# Side-chain substitutions in a minibinder against an RNA polymerase sigma subunit

The starting design was a helical minibinder of 68 residues that adopted no reliable position on its target, the RNA polymerase subunit sigma of a Flavobacteriaceae bacterium. Every structure and binding outcome described here came from computation, not from experiment.

Target sequence: MSSLNYKELHINNLILACKRKDQNAQMELYQRYYQPLYHAAYAILKNRDDAQDAMQEGMITAFEKLDQFQGEGNFGGWLRKIVVRKSIRYYHYNKRNIGDSSLENNTELSENPDTEDTEFPNFSSEQLDRALGKLTHRYSLILKMYYLEGYTHEEISELLHWSYSNCRTTLSRAKTQLKKHLHEGTKD

Starting design: MSEREREIEELADELVRELRERFNLSEEFAERIRRLVVAYFAFGVPAGDPPEAYRRIKERFIEFLEDD

The predicted pose of the binder on its target:
Amino acid sequence: MSSLNYKELHINNLILACKRKDQNAQMELYQRYYQPLYHAAYAILKNRDDAQDAMQEGMITAFEKLDQFQGEGNFGGWLRKIVVRKSIRYYHYNKRNIGDSSLENNTELSENPDTEDTEFPNFSSEQLDRALGKLTHRYSLILKMYYLEGYTHEEISELLHWSYSNCRTTLSRAKTQLKKHLHEGTKD
Amino acid sequence: MSEREREIEELADELVRELRERFNLSEEFAERIRRLVVAYFAFGVPAGDPPEAYRRIKERFIEFLEDD
Repeated sequence: MSSLNYKELHINNLILACKRKDQNAQMELYQRYYQPLYHAAYAILKNRDDAQDAMQEGMITAFEKLDQFQGEGNFGGWLRKIVVRKSIRYYHYNKRNIGDSSLENNTELSENPDTEDTEFPNFSSEQLDRALGKLTHRYSLILKMYYLEGYTHEEISELLHWSYSNCRTTLSRAKTQLKKHLHEGTKD
Repeated sequence: MSEREREIEELADELVRELRERFNLSEEFAERIRRLVVAYFAFGVPAGDPPEAYRRIKERFIEFLEDD
């Protein structure tokens, strides 16, 4: 049995090895997921450094809580929910230290050596962002949380500090606007 | 195209065919929905997460289309 090549392990076996604190398994799990998780964070935060921080904090949290994943359902979805929650936390507080008058100066942060500016296959992310980019960020966020990330109305209300009624109303309006933009795009 | 990308495209085609018939979508609107489905699979669903992700995505898109 060839168990030495972590890149060939089925995800279920890779998770079991990660639960046993196998550092090579943890690195492989990180390598399989860091790109889509970064894109999920970036879709919320629109800032490269914040998205990388949220993704990395989410991965650390996921390894700490890995025993809580009971094998039910989608591991990628479980992991993504952790990263998305970190990203919403960053977004909601606006990173006040960064959001001051220096936003448009956009300091040219050097590439993080861990995460060379890799050629992400981000074509699908672009299509999603384009469709949602015609909406206010508030509308696109709630649509992503409900339809793409699977949060309930109650969870969204808690995370965004909205009333349940405001959550339902905002989601309904966001959906209507997205459908309108999708229909109008037939004229390209 | 990788085998994963091919599987995503096939799942998207199947889902959109069902949605188009159920909701009588125009071909152009159905194609835009298809692109959102593909993006959701590629954007948020890593390799190794097949049929459960499909079922969840289908339910959400049905819900999205029903509430007008």

Each mutant was built on the best design available at the time, called the template, and compared with it. All substitutions were in the binder.

## 1. Phe43 to Tyr and Arg56 to His

Changing Phe43 to Tyr in helix 2 and Arg56 to His in helix 3 made the modelled interaction much stronger. The binder now had a defined position, with Tyr43 against target His39 and Ser124, and His56 hydrogen-bonded to the backbone of target Leu148. Both new side chains combine a flat ring with a polar group, which may suit a partly exposed interface, but their contributions could not be separated. This mutant became the template.

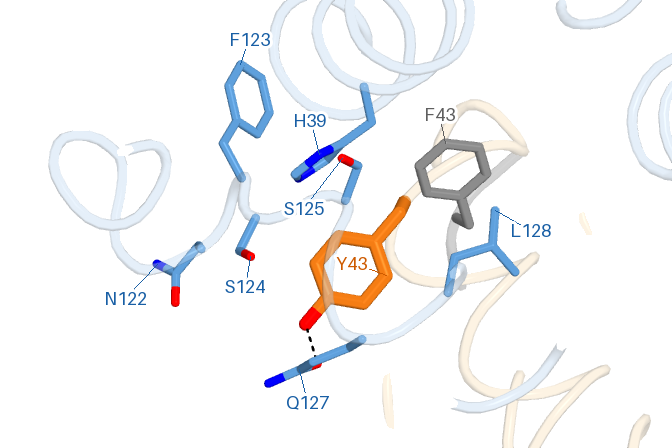
Phe43 to Tyr, with the old side chain in gray, the new one in orange, and target residues including His39 and Ser124 in blue. Here and below, any dashes link polar atoms that lie close in one sampled model; the text follows the consensus of the predictions, so the two can differ.

## 2. Glu52 to Pro and Phe61 to Met

With Glu52 to Pro and Phe61 to Met, both in helix 3, computed binding went down. Glu52 had rested on target Asn74, whereas proline found no lasting partner. Binder Tyr43 also left target His39 and Ser124 and formed a hydrogen bond to Glu149. Neither residue at position 61 engaged the target steadily, so any effect there was probably indirect.

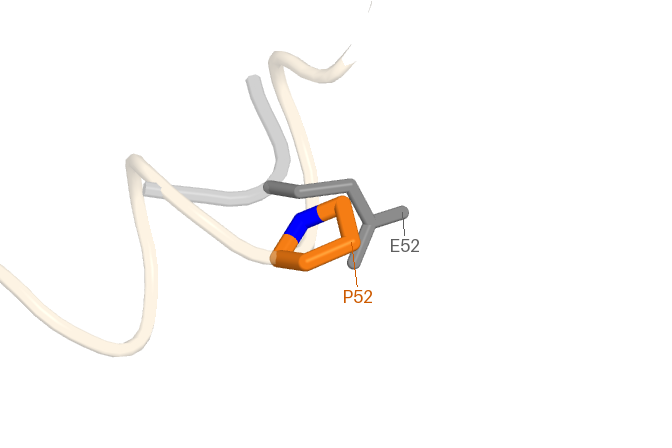
Glu52 to Pro, with the old binder overlaid on the new pose and no target residue near enough to draw.

## 3. Phe29 to Asp and Leu36 to Lys

The helix 2 substitutions Phe29 to Asp and Leu36 to Lys were predicted to diminish binding greatly. In the template, Phe29 lay against target Leu182 and His183, and Leu36 against target Ala131 and Leu132. The mutant could not be placed reliably, plausibly because burying charges on this largely nonpolar surface strips them of water without compensation.

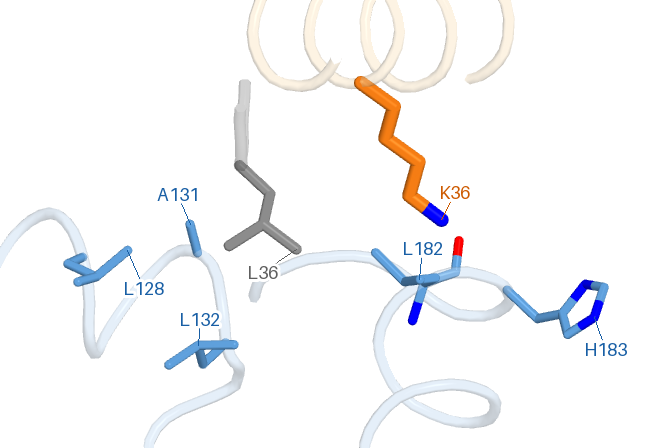
Leu36 to Lys, overlaid on the template pose near target Leu128, Ala131 and Leu132.

## 4. Arg32 to Glu and Tyr43 to Leu

Computed binding fell sharply after Arg32 to Glu and Tyr43 to Leu in helix 2. Arg32 had hydrogen-bonded to the backbone of target Leu182 and His183, while Tyr43 had covered target His39 and Ser124. No dependable pose remained. Glutamate cannot donate hydrogen bonds to backbone carbonyls as arginine does, which may have mattered, as may the loss of the tyrosine ring.

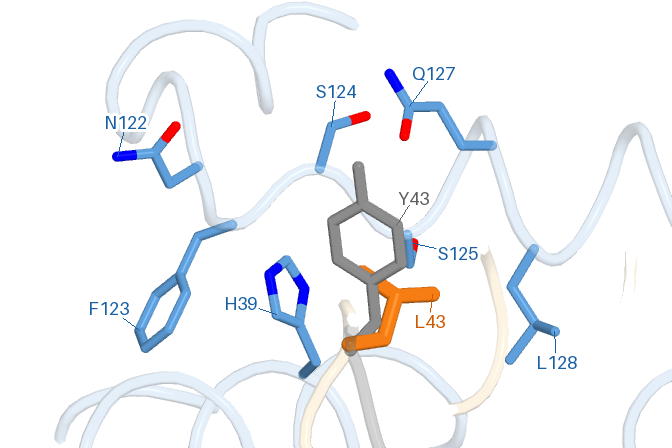
Tyr43 to Leu, superimposed on the template pose beside target His39 and Ser124.

## 5. Pro46 to Leu, Glu63 to Met, Phe64 to Trp and Asp67 to Glu

Combining Pro46 to Leu, Glu63 to Met, Phe64 to Trp and Asp67 to Glu left the modelled interaction far weaker, with no settled arrangement. Pro46 in helix 2 had touched target Tyr33 and Gly76. In helix 3, Glu63 had hydrogen-bonded to target Tyr146, and Phe64 had nestled among target Tyr147, Lys175, Leu178, Lys179 and Leu182. The loop residue Asp67 had formed a salt bridge with target Lys175. Tryptophan may have been too large for the phenylalanine site, although any of these substitutions could have contributed.

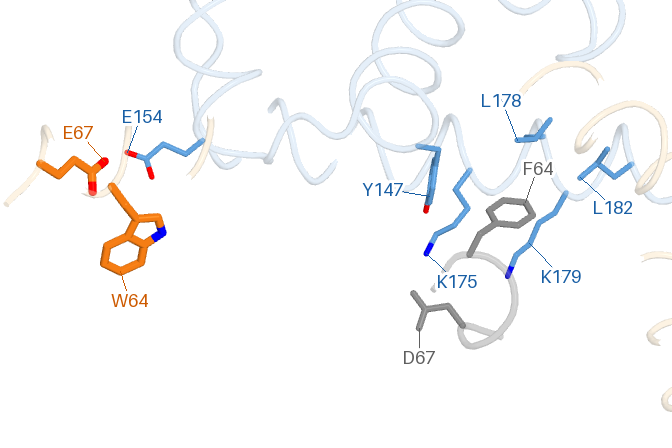
Phe64 to Trp and Asp67 to Glu, overlaid on the template pose near target Tyr147, Lys175 and Lys179.

## 6. Arg35 to Glu and Phe64 to Asn

Arg35 to Glu in helix 2, paired with Phe64 to Asn in helix 3, sent computed binding steeply down. The binder again lacked a well-defined position. Arg35 had only grazed target Ala131, so the likelier cause was putting a small polar amide where the Phe64 ring had met target Tyr147, Leu178 and Leu182. An effect of the charge reversal could not be excluded.

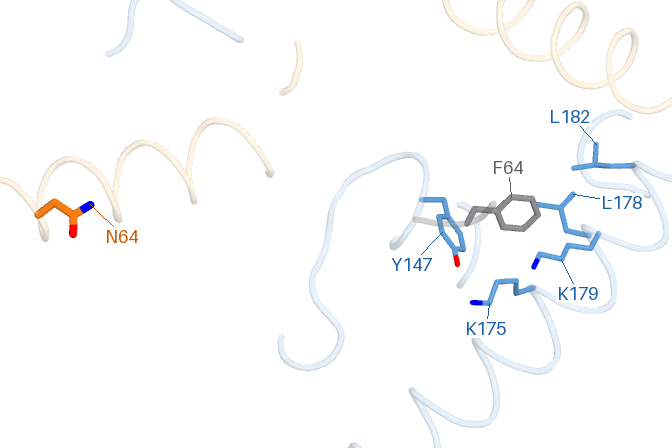
Phe64 to Asn, placed on the template pose among target Tyr147, Leu178 and Leu182.

## 7. Ala42 to Phe and Tyr43 to Asn

The adjacent helix 2 substitutions Ala42 to Phe and Tyr43 to Asn weakened the modelled interaction. Phe42 reached target Phe123, where alanine had made no steady contact. Asn43 touched target Leu128 and hydrogen-bonded through its backbone to target Arg80, but the tyrosine's packing against target His39 and Ser124 was gone. The new contacts apparently did not make up for that ring.

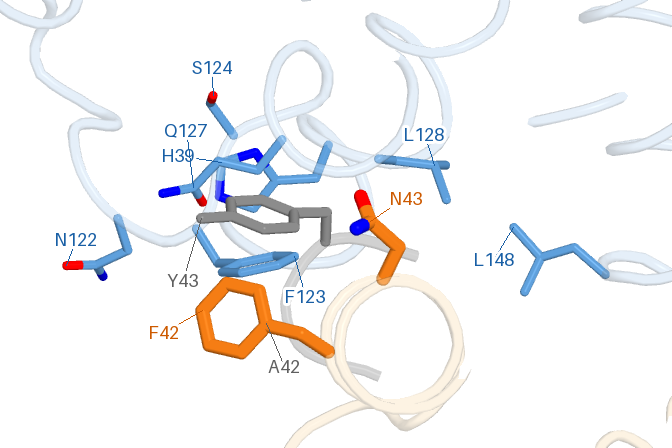
Tyr43 to Asn and Ala42 to Phe, with target His39, Phe123, Ser124 and Leu128.

## 8. Gly44 to Leu and Ala47 to Phe

Gly44 to Leu and Ala47 to Phe, near the end of helix 2, were predicted to boost binding greatly. Leu44 packed against target Leu148, replacing the glycine's backbone hydrogen bond to target Arg80. Where Ala47 had merely brushed target Tyr33, Phe47 spread over target Pro36, Leu37, Gly76 and Arg80.

Nearby, binder Tyr40 gained contact with target Tyr147, and Tyr43 moved from target His39 and Ser124 to lie against Arg80 and hydrogen-bond to Glu149. The larger side chains probably helped by burying nonpolar surface that glycine and alanine could not reach. This mutant became the template.

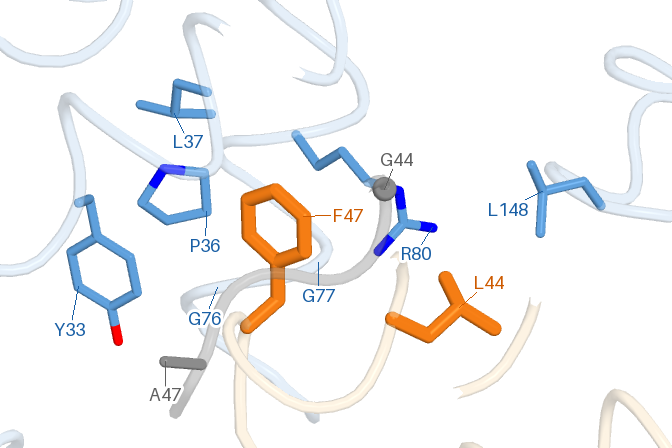
Ala47 to Phe and Gly44 to Leu, with target Pro36, Leu37, Gly76, Arg80 and Leu148.

## 9. Phe29 to Trp and Glu63 to Asp

Computed binding declined with Phe29 to Trp in helix 2 and Glu63 to Asp in helix 3. Trp29 stayed on target Leu182 but lost the contact with His183. Asp63 only skimmed target Tyr146 and Tyr147, and the hydrogen bond to Tyr146 disappeared. Aspartate keeps the charge on a shorter side chain, which suggested that reach mattered here.

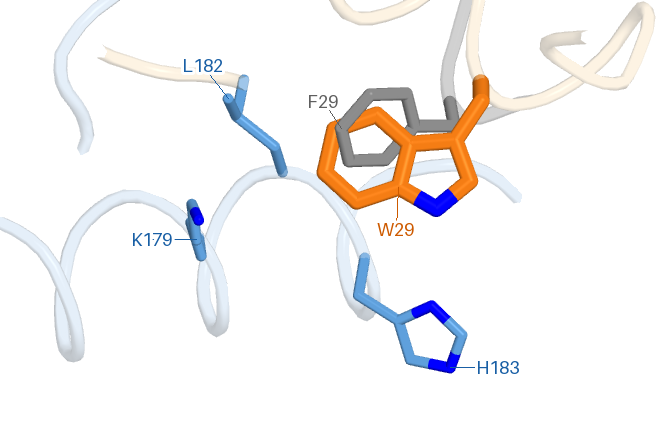
Phe29 to Trp beside target Lys179, Leu182 and His183.

## 10. Phe29 to Trp, Glu31 to Arg, Tyr40 to Phe and Arg60 to Ser

The modelled interaction grew stronger when Phe29 to Trp, Glu31 to Arg and Tyr40 to Phe in helix 2 accompanied Arg60 to Ser in helix 3. Trp29 retained target Leu182 and His183, Phe40 retained target Leu128, Tyr147 and Leu148, and position 31 stayed off the interface. Ser60 kept the arginine's contact with target Tyr147 and added a hydrogen bond to its backbone.

That bond, or removal of a hydroxyl from the nonpolar surroundings of position 40, may explain the gain. Trp29 had now appeared on both sides of the comparison, leaving its own effect unresolved. All four substitutions were carried into the new template.

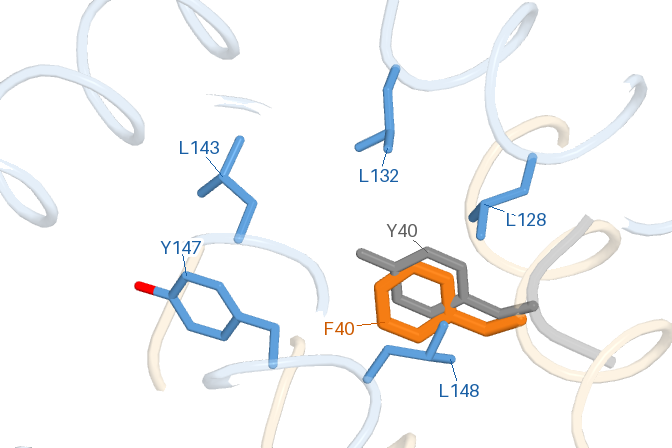
Tyr40 to Phe among target Leu128, Tyr147 and Leu148.

## 11. Tyr43 to Trp, Phe47 to Tyr, Glu63 to Val and Asp68 to Glu

Together, Tyr43 to Trp, Phe47 to Tyr, Glu63 to Val and the terminal Asp68 to Glu were predicted to diminish binding severely. Trp43 touched a broader patch, including target His39 and Phe123, but lost the hydrogen bond to Glu149, while Val63 lost the bonds to target Tyr146 and Lys175. Yet Tyr47 kept its packing and bonded to the backbone of target Pro36, and Glu68 gained a salt bridge with target Lys179. The lost bonds may have outweighed these gains, but the contacts did not explain the size of the drop.

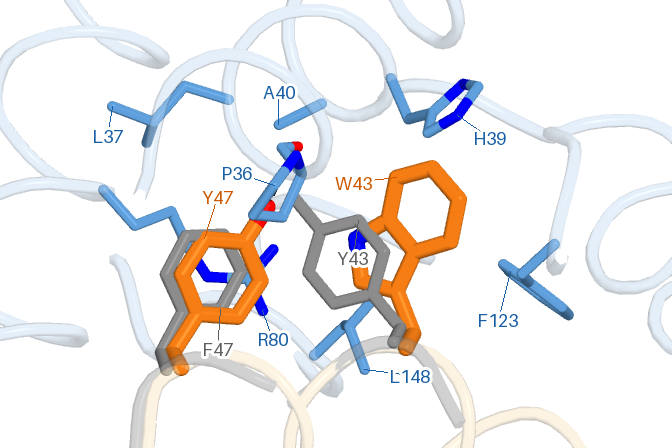
Tyr43 to Trp and Phe47 to Tyr, with target Pro36, His39, Arg80 and Phe123.

## 12. Phe47 to Gly and His56 to Arg

Phe47 to Gly and the reversion of His56 to Arg lowered computed binding. Without a side chain, position 47 made only glancing contact with the patch around target Pro36. Arg56 hardly reached target Tyr147 and Leu148, whose backbone had hydrogen-bonded to the histidine. Lost burial on helix 2 and lost polar anchoring on helix 3 were both plausible causes.

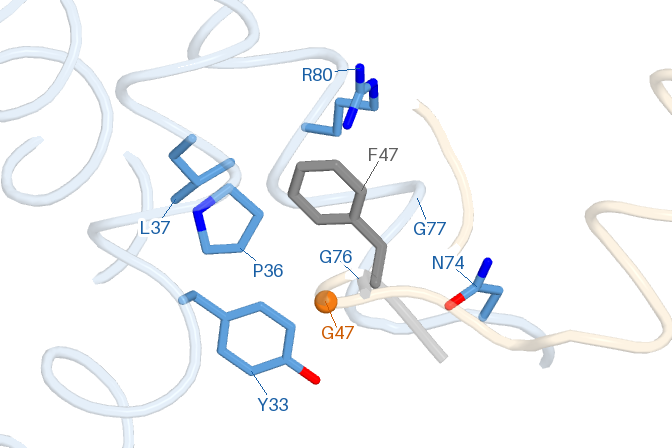
Phe47 to Gly, with target Pro36, Leu37, Gly76 and Arg80.

## 13. Ala39 to Ser, Phe40 to Asn, Phe47 to Thr and Glu63 to Lys

A much weaker modelled interaction followed Ala39 to Ser, Phe40 to Asn, Phe47 to Thr and Glu63 to Lys. Along helix 2, Ser39 lost target Gln127, and Asn40 lost target Leu128 and Tyr147. Thr47 gave up target Leu37 but hydrogen-bonded to Arg80 and, backbone to backbone, to Gly77. In helix 3, Lys63 still lay against target Tyr146 without bonding to it. The added polar contacts seemed a poor exchange for aromatic packing and the glutamate's hydrogen bond.

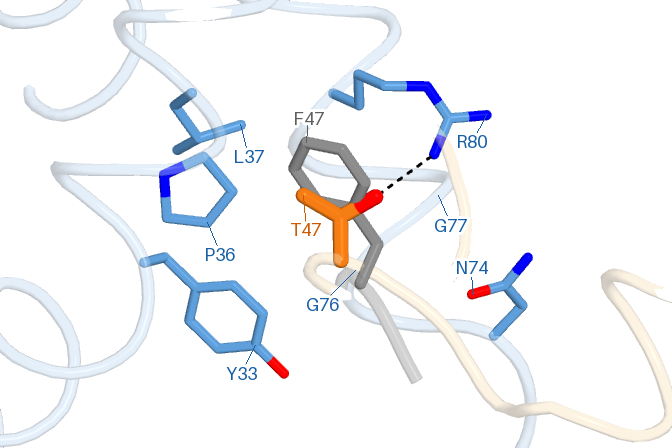
Phe47 to Thr near target Pro36, Gly76, Gly77 and Arg80.

## 14. Arg32 to Leu and Tyr43 to Lys

Computed binding dropped substantially with Arg32 to Leu and Tyr43 to Lys in helix 2. Leu32 still touched target Leu182 and Thr186, but lacked the arginine's hydrogen bonds to Thr186 and the backbone of Leu182 and Gly185. Lys43 contacted target Leu128 and Leu148 and made a backbone hydrogen bond to Arg80, while losing target Ala40 and Glu149. Packing alone may therefore have been insufficient where side-chain hydrogen bonds had been.

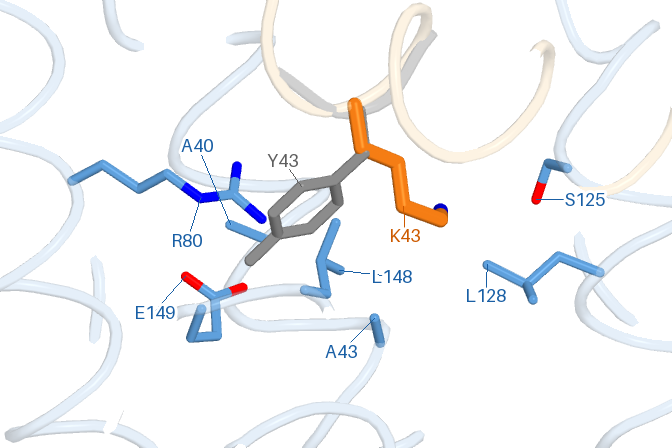
Tyr43 to Lys, with target Ala40, Arg80, Leu148 and Glu149.

## 15. Arg35 to Phe, Val38 to Lys, Phe47 to Ser and His56 to Val

Arg35 to Phe, Val38 to Lys, Phe47 to Ser and His56 to Val were jointly predicted to diminish binding. Positions 35 and 38 on helix 2 remained at the fringe of the interface. Ser47 touched target Pro36 and hydrogen-bonded to Arg80, but no longer covered Leu37 or Gly76. Val56, with no polar side-chain group, lost the bonds to the backbone of target Tyr147 and Leu148. The latter two substitutions were thus the likelier causes.

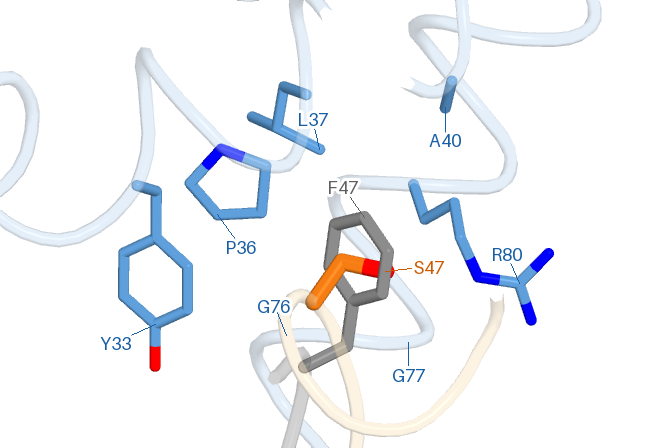
Phe47 to Ser beside target Pro36, Leu37 and Arg80.

## The final design and the target's preferences

Mutant 10 was the best design overall, with far stronger predicted binding than the start. It carried Tyr43 and His56 from mutant 1, Leu44 and Phe47 from mutant 8, and its own Trp29, Arg31, Phe40 and Ser60.

Final design: MSEREREIEELADELVRELRERFNLSEEWARRIRRLVVAFFAYLVPFGDPPEAYRHIKESFIEFLEDD

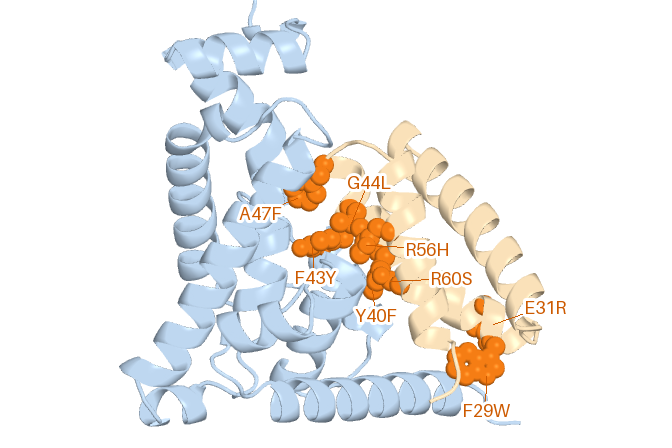
The whole final complex, with the target in pale blue, the binder in pale orange, and side chains that differ from the start as orange spheres.

No substitution was tested alone, so preferences at individual positions remained inferences. The predictions favored a hydrophobic face across binder helices 2 and 3. It placed an aromatic residue at 29 against target Leu182, leucine at 36 against target Ala131 and Leu132, and phenylalanine at 40 with leucine at 44 around target Leu148. Phenylalanine at 47 covered target Pro36 and Leu37, and another at 64 sat between target Tyr147 and Leu178.

Around this face, the predictions favored hydrogen-bonding side chains of suitable reach: arginine at 32 for the target backbone near Leu182, tyrosine at 43 for target Glu149, histidine at 56 and serine at 60 for the backbone around target Tyr147, and glutamate at 63 for target Tyr146. They disfavored mutants that put charged or small polar residues on the hydrophobic face, replaced Arg32, His56 or Glu63, or enlarged the rings at 43 and 64 to tryptophan.